# Substitutions in a minibinder against an Anaerolinea HIRAN domain protein

Target, a HIRAN domain-containing protein from Anaerolinea (possibly one domain of it): MTRGNLMDSRRDFLKALLGMVAGTIIAPIARKKIPSRQKIVLLETHVAGFQYHEGMRRGVAKTLKSGVPLKLVREPQNLYDENAIAVHTLQGQHLGYIPRSLNEIPARIADQGIPLEAKVVKFHPRNEPWERLLIRVYQVIPEEEIL

Starting 70-residue minibinder: QEEEGYREFELEFRGRRFTVRVPSEVDPGEIERFKRNMRRIEKHTPLEGYLALIRQFVRRALRRRRRRRQ

Predicted starting complex, target first:
């Protein structure tokens, strides 16, 4: 009886499936809803290739503070990786890439037209370049599509 | 009897097993690729994100099945 009060694999499976068949929620409709964007954290990762890009410049590096929004740029024509996702500042400075080992699912999501967003989690200018810029990647979903 | 042409596979997230059901139309190679990518991302995503990726995979498969049946 108490085993199910947290989560088990069968209940997790049903919740994942039921999220697609819609809940029977009888909620008051009196609240007016302006569509809002919900963000789901997909992954956190260091930016790959940082040493080859504009974040090595002092002026750019100084802007990479925790919480700063970043832009993800899909590069399906990239000759080395068809799943490439570049990481840019909002000013267009190229900082590097989502690591190849992690980029396939995010690339597929982006290619379906689902917005991805990112922001700086932490920047350590004294670390090795592959450990300097930690980012968090979000999938952005209109709240009305969560059903 | 409730076998509506579904295929099952398992994922593991930090010691917890999840059984995922998808339409049987989903290519087995696509399932194996998804499982591989989920293993790669496991250490980089919280449970909430992991579950969201599963939901999206299933939702996409269901949308494709609906399109084919219309």
């Amino acid at each position: 009886m108490t085993r199910g009060n947290l989560m088990d694999s069968r209940r997790d499976f049903l919740k994942a499936l039921l999220g697609m068949v819609a809940g029977t929620i009888i909620a008051p409709i009196a609240r007016k809803k302006i569509p809002s964007r919900q963000k789901i954290v997909l992954l956190e990762t260091h930016v790959a290739g940082f040493q080859y890009h504009e974040g090595m410049r002092r002026g750019v590096a100084k802007t990479l503070k925790s919480g700063v929004p970043l832009k993800l740029v899909r590069e399906p024509q990239n000759l080395y990786d068809e799943n490439a996702i570049a990481v840019h500042t909002l000013q267009g400075q190229h900082l590097g890439y989502i690591p190849r080992s992690l980029n396939e699912i995010p690339a597929r999501i982006a290619d379906q037209g689902i917005p991805l967003e990112a922001k700086v989690v932490k920047f350590h200018p004294r670390n090795e370049p592959w450990e300097r810029l930690l980012i968090r990647v979000y999938q952005v979903i209109p709240e009305e599509e969560i059903l | 009897q409730e076998e509506e042409g579904y295929r099952e596979f398992e994922l593991e997230f930090r010691g917890r097993r999840f059984t995922v059901r998808v339409p049987s139309e989903v290519d087995p190679g696509e399932i194996e690729r998804f499982k591989r990518n989920m293993r790669r991302i496991e250490k980089h995503t919280p449970l909430e994100g992991y579950l969201a990726l599963i939901r999206q995979f299933v939702r996409r498969a269901l949308r494709r099945r609906r399109r084919r049946r219309q």

The site combined a strand of the target (I40 to E44) with a nearby helical face carrying hydrophobic I105 and I109, charged E104 and R108, and polar Q112. The binder met it with two helices and the loop between them. All structures and changes in binding described here were predicted, and none was measured.

## R17N + G49K + R59Q

Binder R17, in the second strand, had no stable target contact. In helix 2, G49 grazed target I40 and V41, and R59 grazed target E145. The calculation strongly disfavored the mutant, and no reliable complex emerged. Lysine may not have fitted where glycine lay against the target, but no substitution was tested alone.

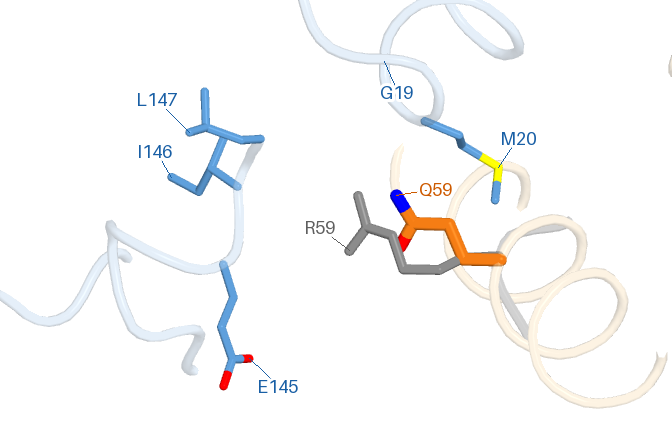
R59Q overlaid on the earlier pose near target E145, I146 and L147, with the old side chain gray, the new one orange and target residues blue. Here and below, any dashes link polar atoms that lie close in one sampled model; the text follows the consensus of the predictions, so the two can differ.

## R21E + I41L

Binder R21, in the second strand, made no lasting contact, while I41 in helix 1 rested on target L43. This pair was favored by the calculation and became the baseline. The binder shifted, and L41 reached target L102 and I105 as well as L43. Leucine branches farther from the backbone and may have filled this hydrophobic patch better, although E21, still without a stable contact, could have contributed.

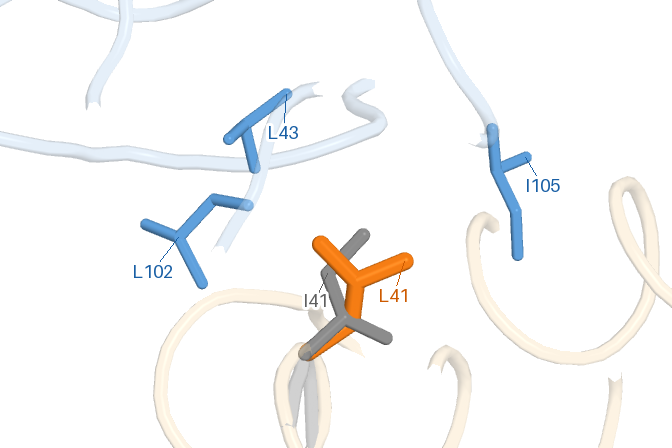
I41L with target L43, L102 and I105, the old binder overlaid on the new pose.

## R40L + R59Q

Binder R40 in helix 1 lay against target S101, and R59 now had no persistent partner. The mutant was disfavored. L40 still met S101, Q59 found no partner, and in the shifted pose binder R63 hydrogen-bonded to target Q112. The contacts did not explain the result.

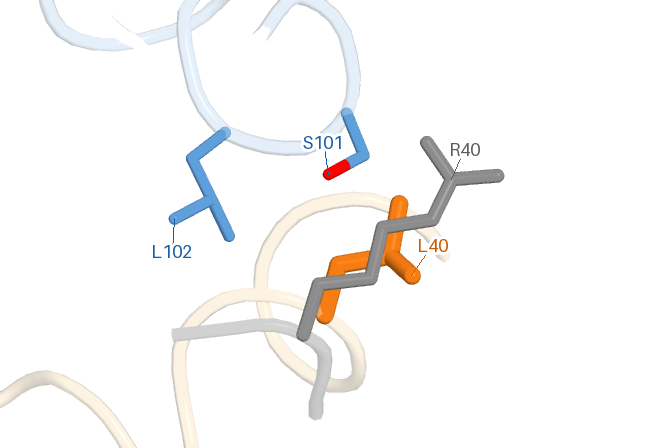
R40L with target S101 and L102.

## E4L + R16M

Binder E4, in a loop, had no regular target contact, whereas R16 in the second strand leaned on target I25. The calculation disfavored the combination. The pose moved and neither new residue engaged the target, so losing the I25 contact may have mattered.

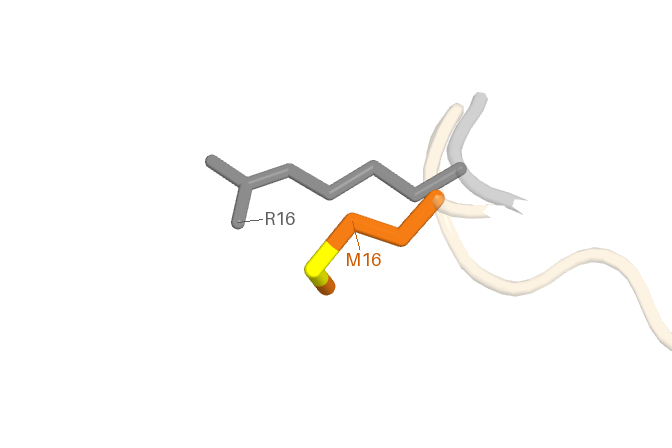
R16M, the old binder overlaid on the new pose, with no target residue near enough to draw.

## L41F

Binder L41 sat among target L43, L102 and I105. Phenylalanine here was strongly disfavored, leaving no dependable pose. Its rigid ring was probably too bulky for a space that accommodated leucine and isoleucine.

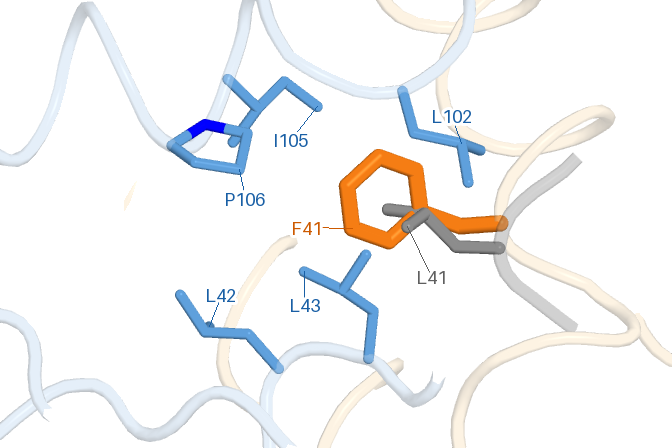
L41F with target L42, L43, L102, I105 and P106.

## R33H + R60T

Binder R33 in helix 1 formed a salt bridge with target E104. Both it and R60 in helix 2 lay near the like-charged target R108. The calculation was essentially indifferent, and the baseline stayed. In a shifted pose, H33 hydrogen-bonded to E104, T60 hydrogen-bonded to target Q112, and binder Q56 reached target I114. Reduced repulsion may have offset the lost salt bridge.

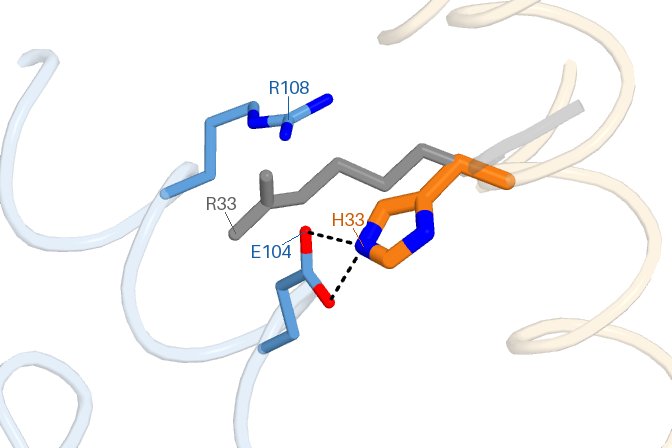
R33H with target E104 and R108.

## M38W

Binder M38 in helix 1 rested against target I105. The calculation strongly disfavored tryptophan and gave no trustworthy complex. A large indole probably could not fit where flexible methionine had.

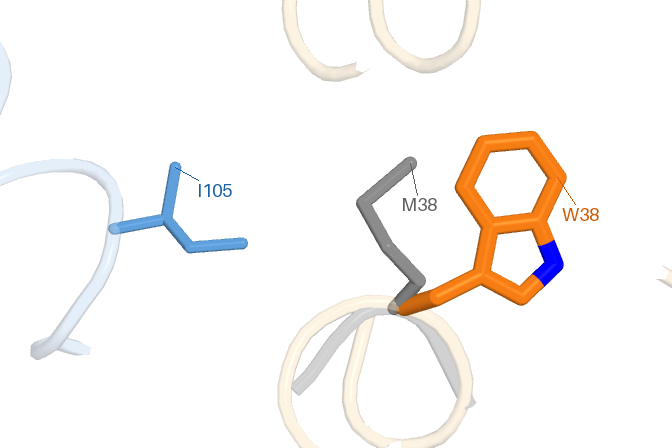
M38W overlaid on the earlier pose, with target I105.

## R60E

Binder R60 placed a positive charge near target R108. Reversing it was strongly favored, and this mutant became the baseline. E60 formed a salt bridge with R108 and both touched and hydrogen-bonded to target Q112. As the pose adjusted, binder E30 also paired with R108 and Q56 reached target I114, although binder R64 came near R108. Turning repulsion into attraction was the likely benefit, something the earlier neutral threonine could only partly do.

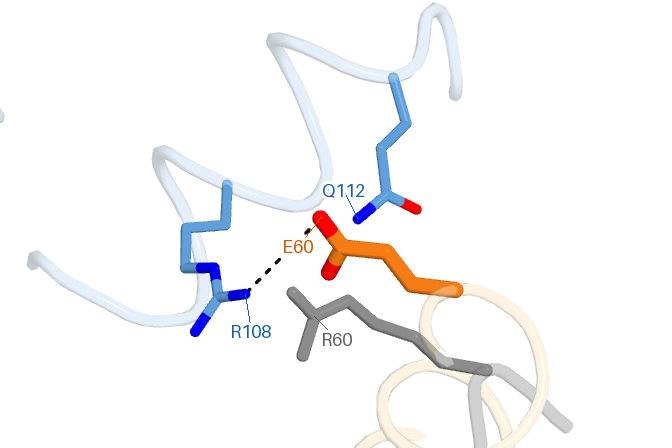
R60E with target R108 and Q112.

## F18A + L41W + L51T

Binder F18 in the second strand contacted target V21, L41 occupied the target's L43, L102 and I105 patch, and L51 in helix 2 brushed target L18. The mutant was strongly disfavored, with no reliable placement. Crowding by W41 would agree with the L41F result, but shrinking the other hydrophobic residues could also have hurt.

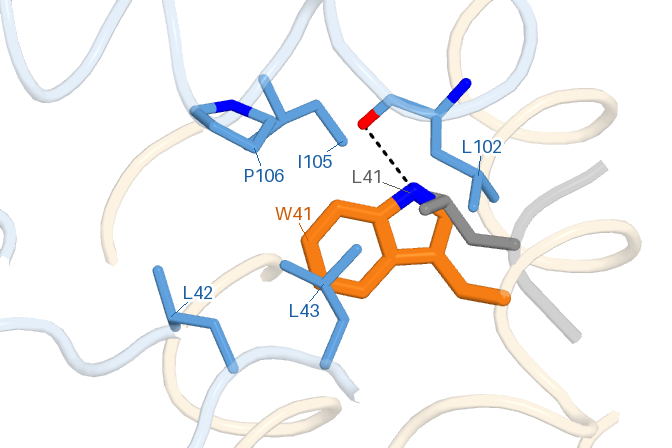
L41W with target L42, L43, L102, I105 and P106.

## R16Q

In this baseline, binder R16 only skimmed target V21. Glutamine was disfavored by the calculation. Q16 held no stable contact, the binder moved, and its Q56 lost a hydrogen bond to target Q112. Together with the mutant containing R16M, this suggested that arginine helped indirectly, though its slight contact did not show how.

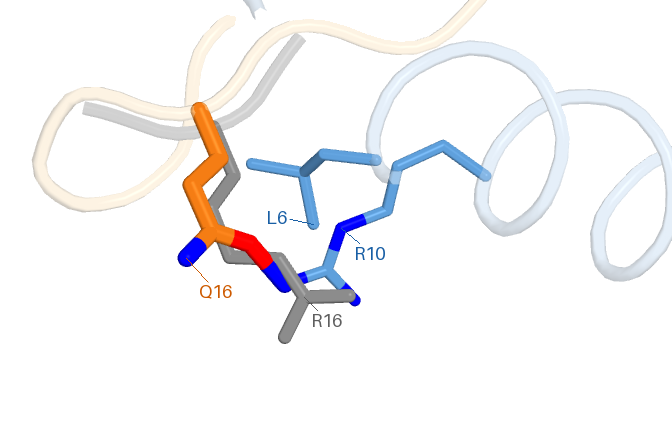
R16Q with target L6 and R10, the old binder overlaid on the new pose.

## P46S + E48N + Q56N

Binder P46, in the loop between the helices, lay on target V41. In helix 2, E48 lay on target I40, while Q56 touched target I109, Q112 and I114 and hydrogen-bonded to Q112. The calculation favored the set, which was carried forward as the baseline.

S46 had no stable contact and N48 only grazed I40. N56 kept I109 and hydrogen-bonded to target Q139 instead. Binder T45 and L53 lost packing against target L42 and I105, respectively. The shorter amide may have suited Q139, but with so much packing lost, the contacts did not clearly explain the gain.

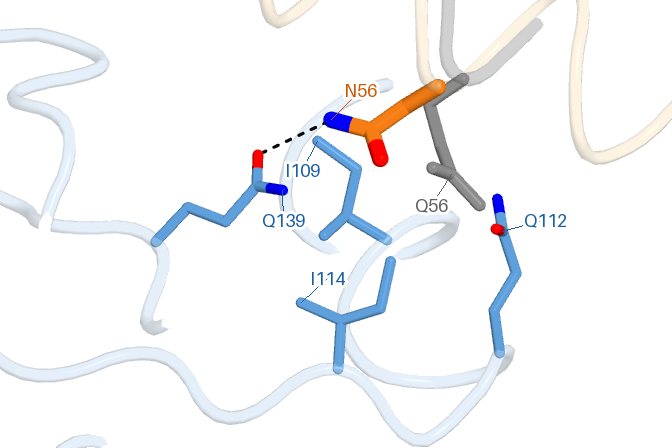
Q56N with target I109, Q112, I114 and Q139.

## A52L + R55Y

In helix 2, binder A52 sat on target I40, and R55 lightly touched target I40, Q139, I141 and L147. Predicted binding was about unchanged, so the baseline stood. In a shifted pose, L52 added target L42 and Q139, while Y55 had no lasting partner. There seemed to be room for leucine, without a net benefit in this pairing.

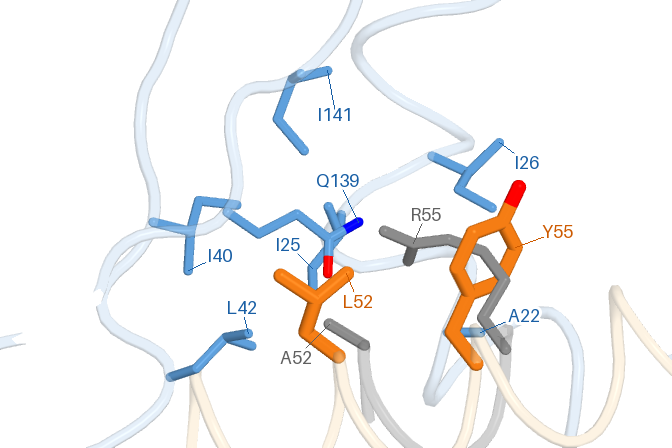
A52L and R55Y with target residues including I40, L42, Q139 and I141.

## S46P + A52L + A61M

Binder S46 and A61 (helix 2) had no stable contacts, and A52 touched target I40. The calculation had no real preference, and the mutant was not kept. P46 regained target V41, L52 added target Q139 and I141, and M61 grazed target R108. Binder T45 recovered its packing on target L42, but N56 left target I109 and R33 approached R108, perhaps cancelling the gains.

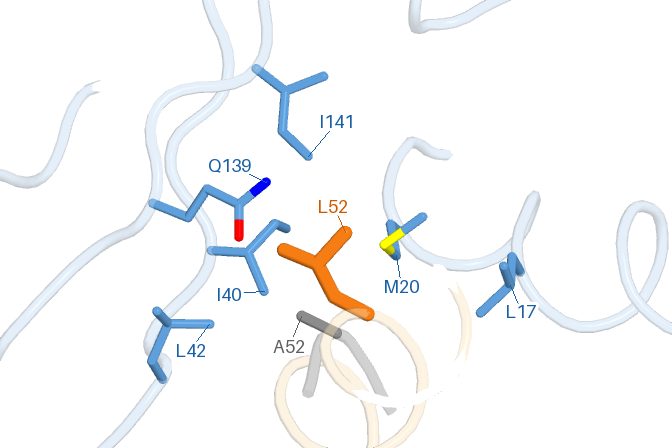
A52L with target residues including I40, L42, Q139 and I141.

## S46P + F57Y

Binder S46 lacked a regular partner, and F57 in helix 2 brushed target R108. This mutant was neither favored nor disfavored, leaving the baseline in place. Y57 settled against R108, while P46 and T45 again packed on target V41 and L42. With proline restored at no apparent cost, serine seemed an unlikely source of the earlier gain.

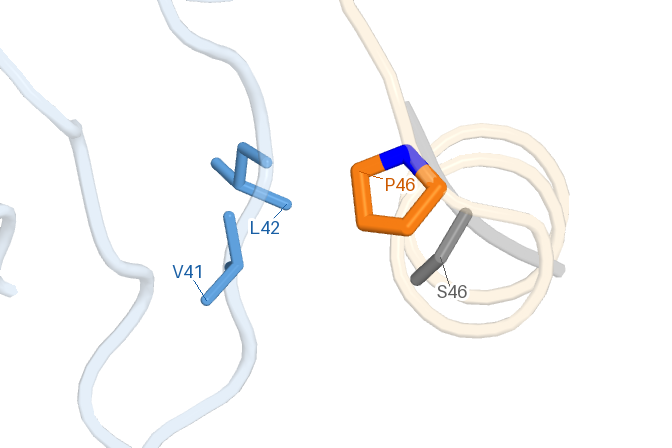
S46P with target V41 and L42.

## N37S + A52L + R55Y

Binder N37 in helix 1 hydrogen-bonded to target E104 and lay against it and I105. A52 touched target I40, and R55 skimmed I40 and its neighbors. The calculation put the mutant level with the baseline, which was retained. The pose shifted, but S37 kept the hydrogen bond and the I105 contact, perhaps explaining why serine was tolerated. Both S37 and R33 lost packing on E104, while L52 added target L42 and Q139 and Y55 met target L18.

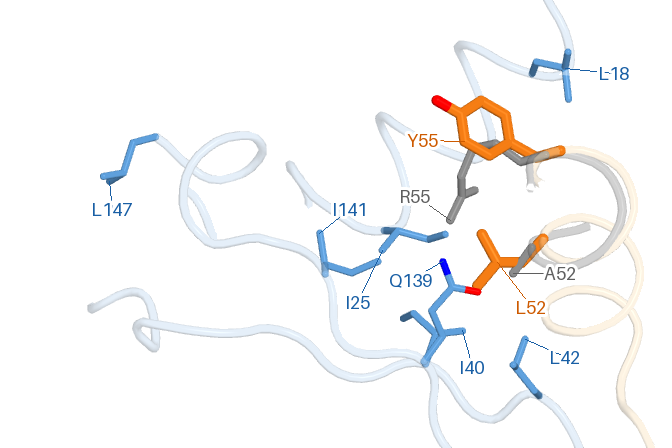
A52L and R55Y with target residues including L18, I40, L42 and Q139.

## F18Y + T19L

In the binder's second strand, F18 now had no persistent contact and T19 grazed target F13. The pair was disfavored by the calculation. The pose moved and neither replacement engaged the target, so the contacts offered little explanation.

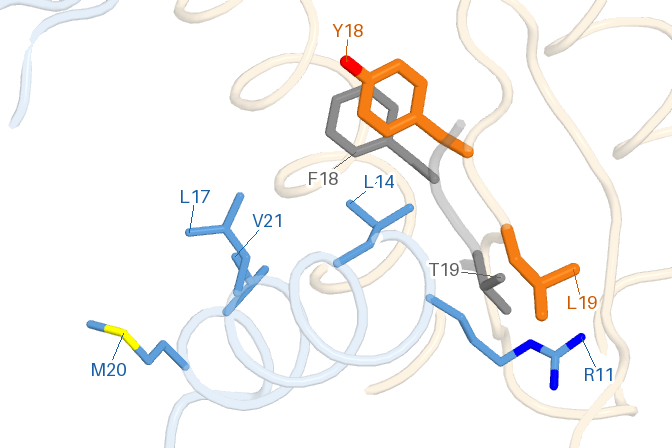
F18Y and T19L with target R11, L14, L17, M20 and V21.

## The resulting design

The best design carried R21E + I41L + P46S + E48N + Q56N + R60E. It was strongly favored over the start, and its interface was predicted with confidence.

Final sequence: QEEEGYREFELEFRGRRFTVEVPSEVDPGEIERFKRNMRRLEKHTSLNGYLALIRNFVREALRRRRRRRQ

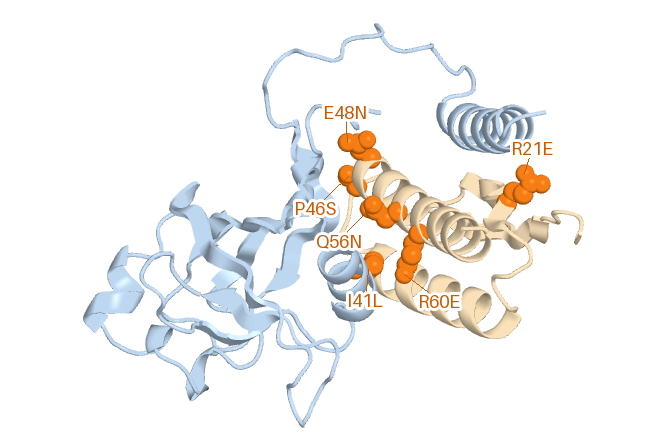
The final complex, with the target pale blue, the binder pale orange and side chains that differ from the start as orange spheres.

## What the predictions favor against this target

The predictions favored moderately sized hydrophobic side chains around target L43, L102 and I105, particularly binder L41 and M38, with F34 also on I105. Binder A52, L53, L51 and I54 covered target I40, L42, V21 and L17, respectively. Binder H44 and T45 hydrogen-bonded to the backbone of the target strand.

The clearest polar preference was for an acid at binder position 60, facing target R108 and Q112, with E30 also pairing with R108. Target E104 was met by hydrogen-bond donors at binder positions 33 and 37. Binder N56 bonded to target Q139, and R59 paired with target E145, though neither was tested alone.

The calculations argued against aromatic bulk at binder position 41, tryptophan at 38, arginine at 60 and replacing R16. Mutants that added packing at 46, 52 or 57 brought no predicted gain.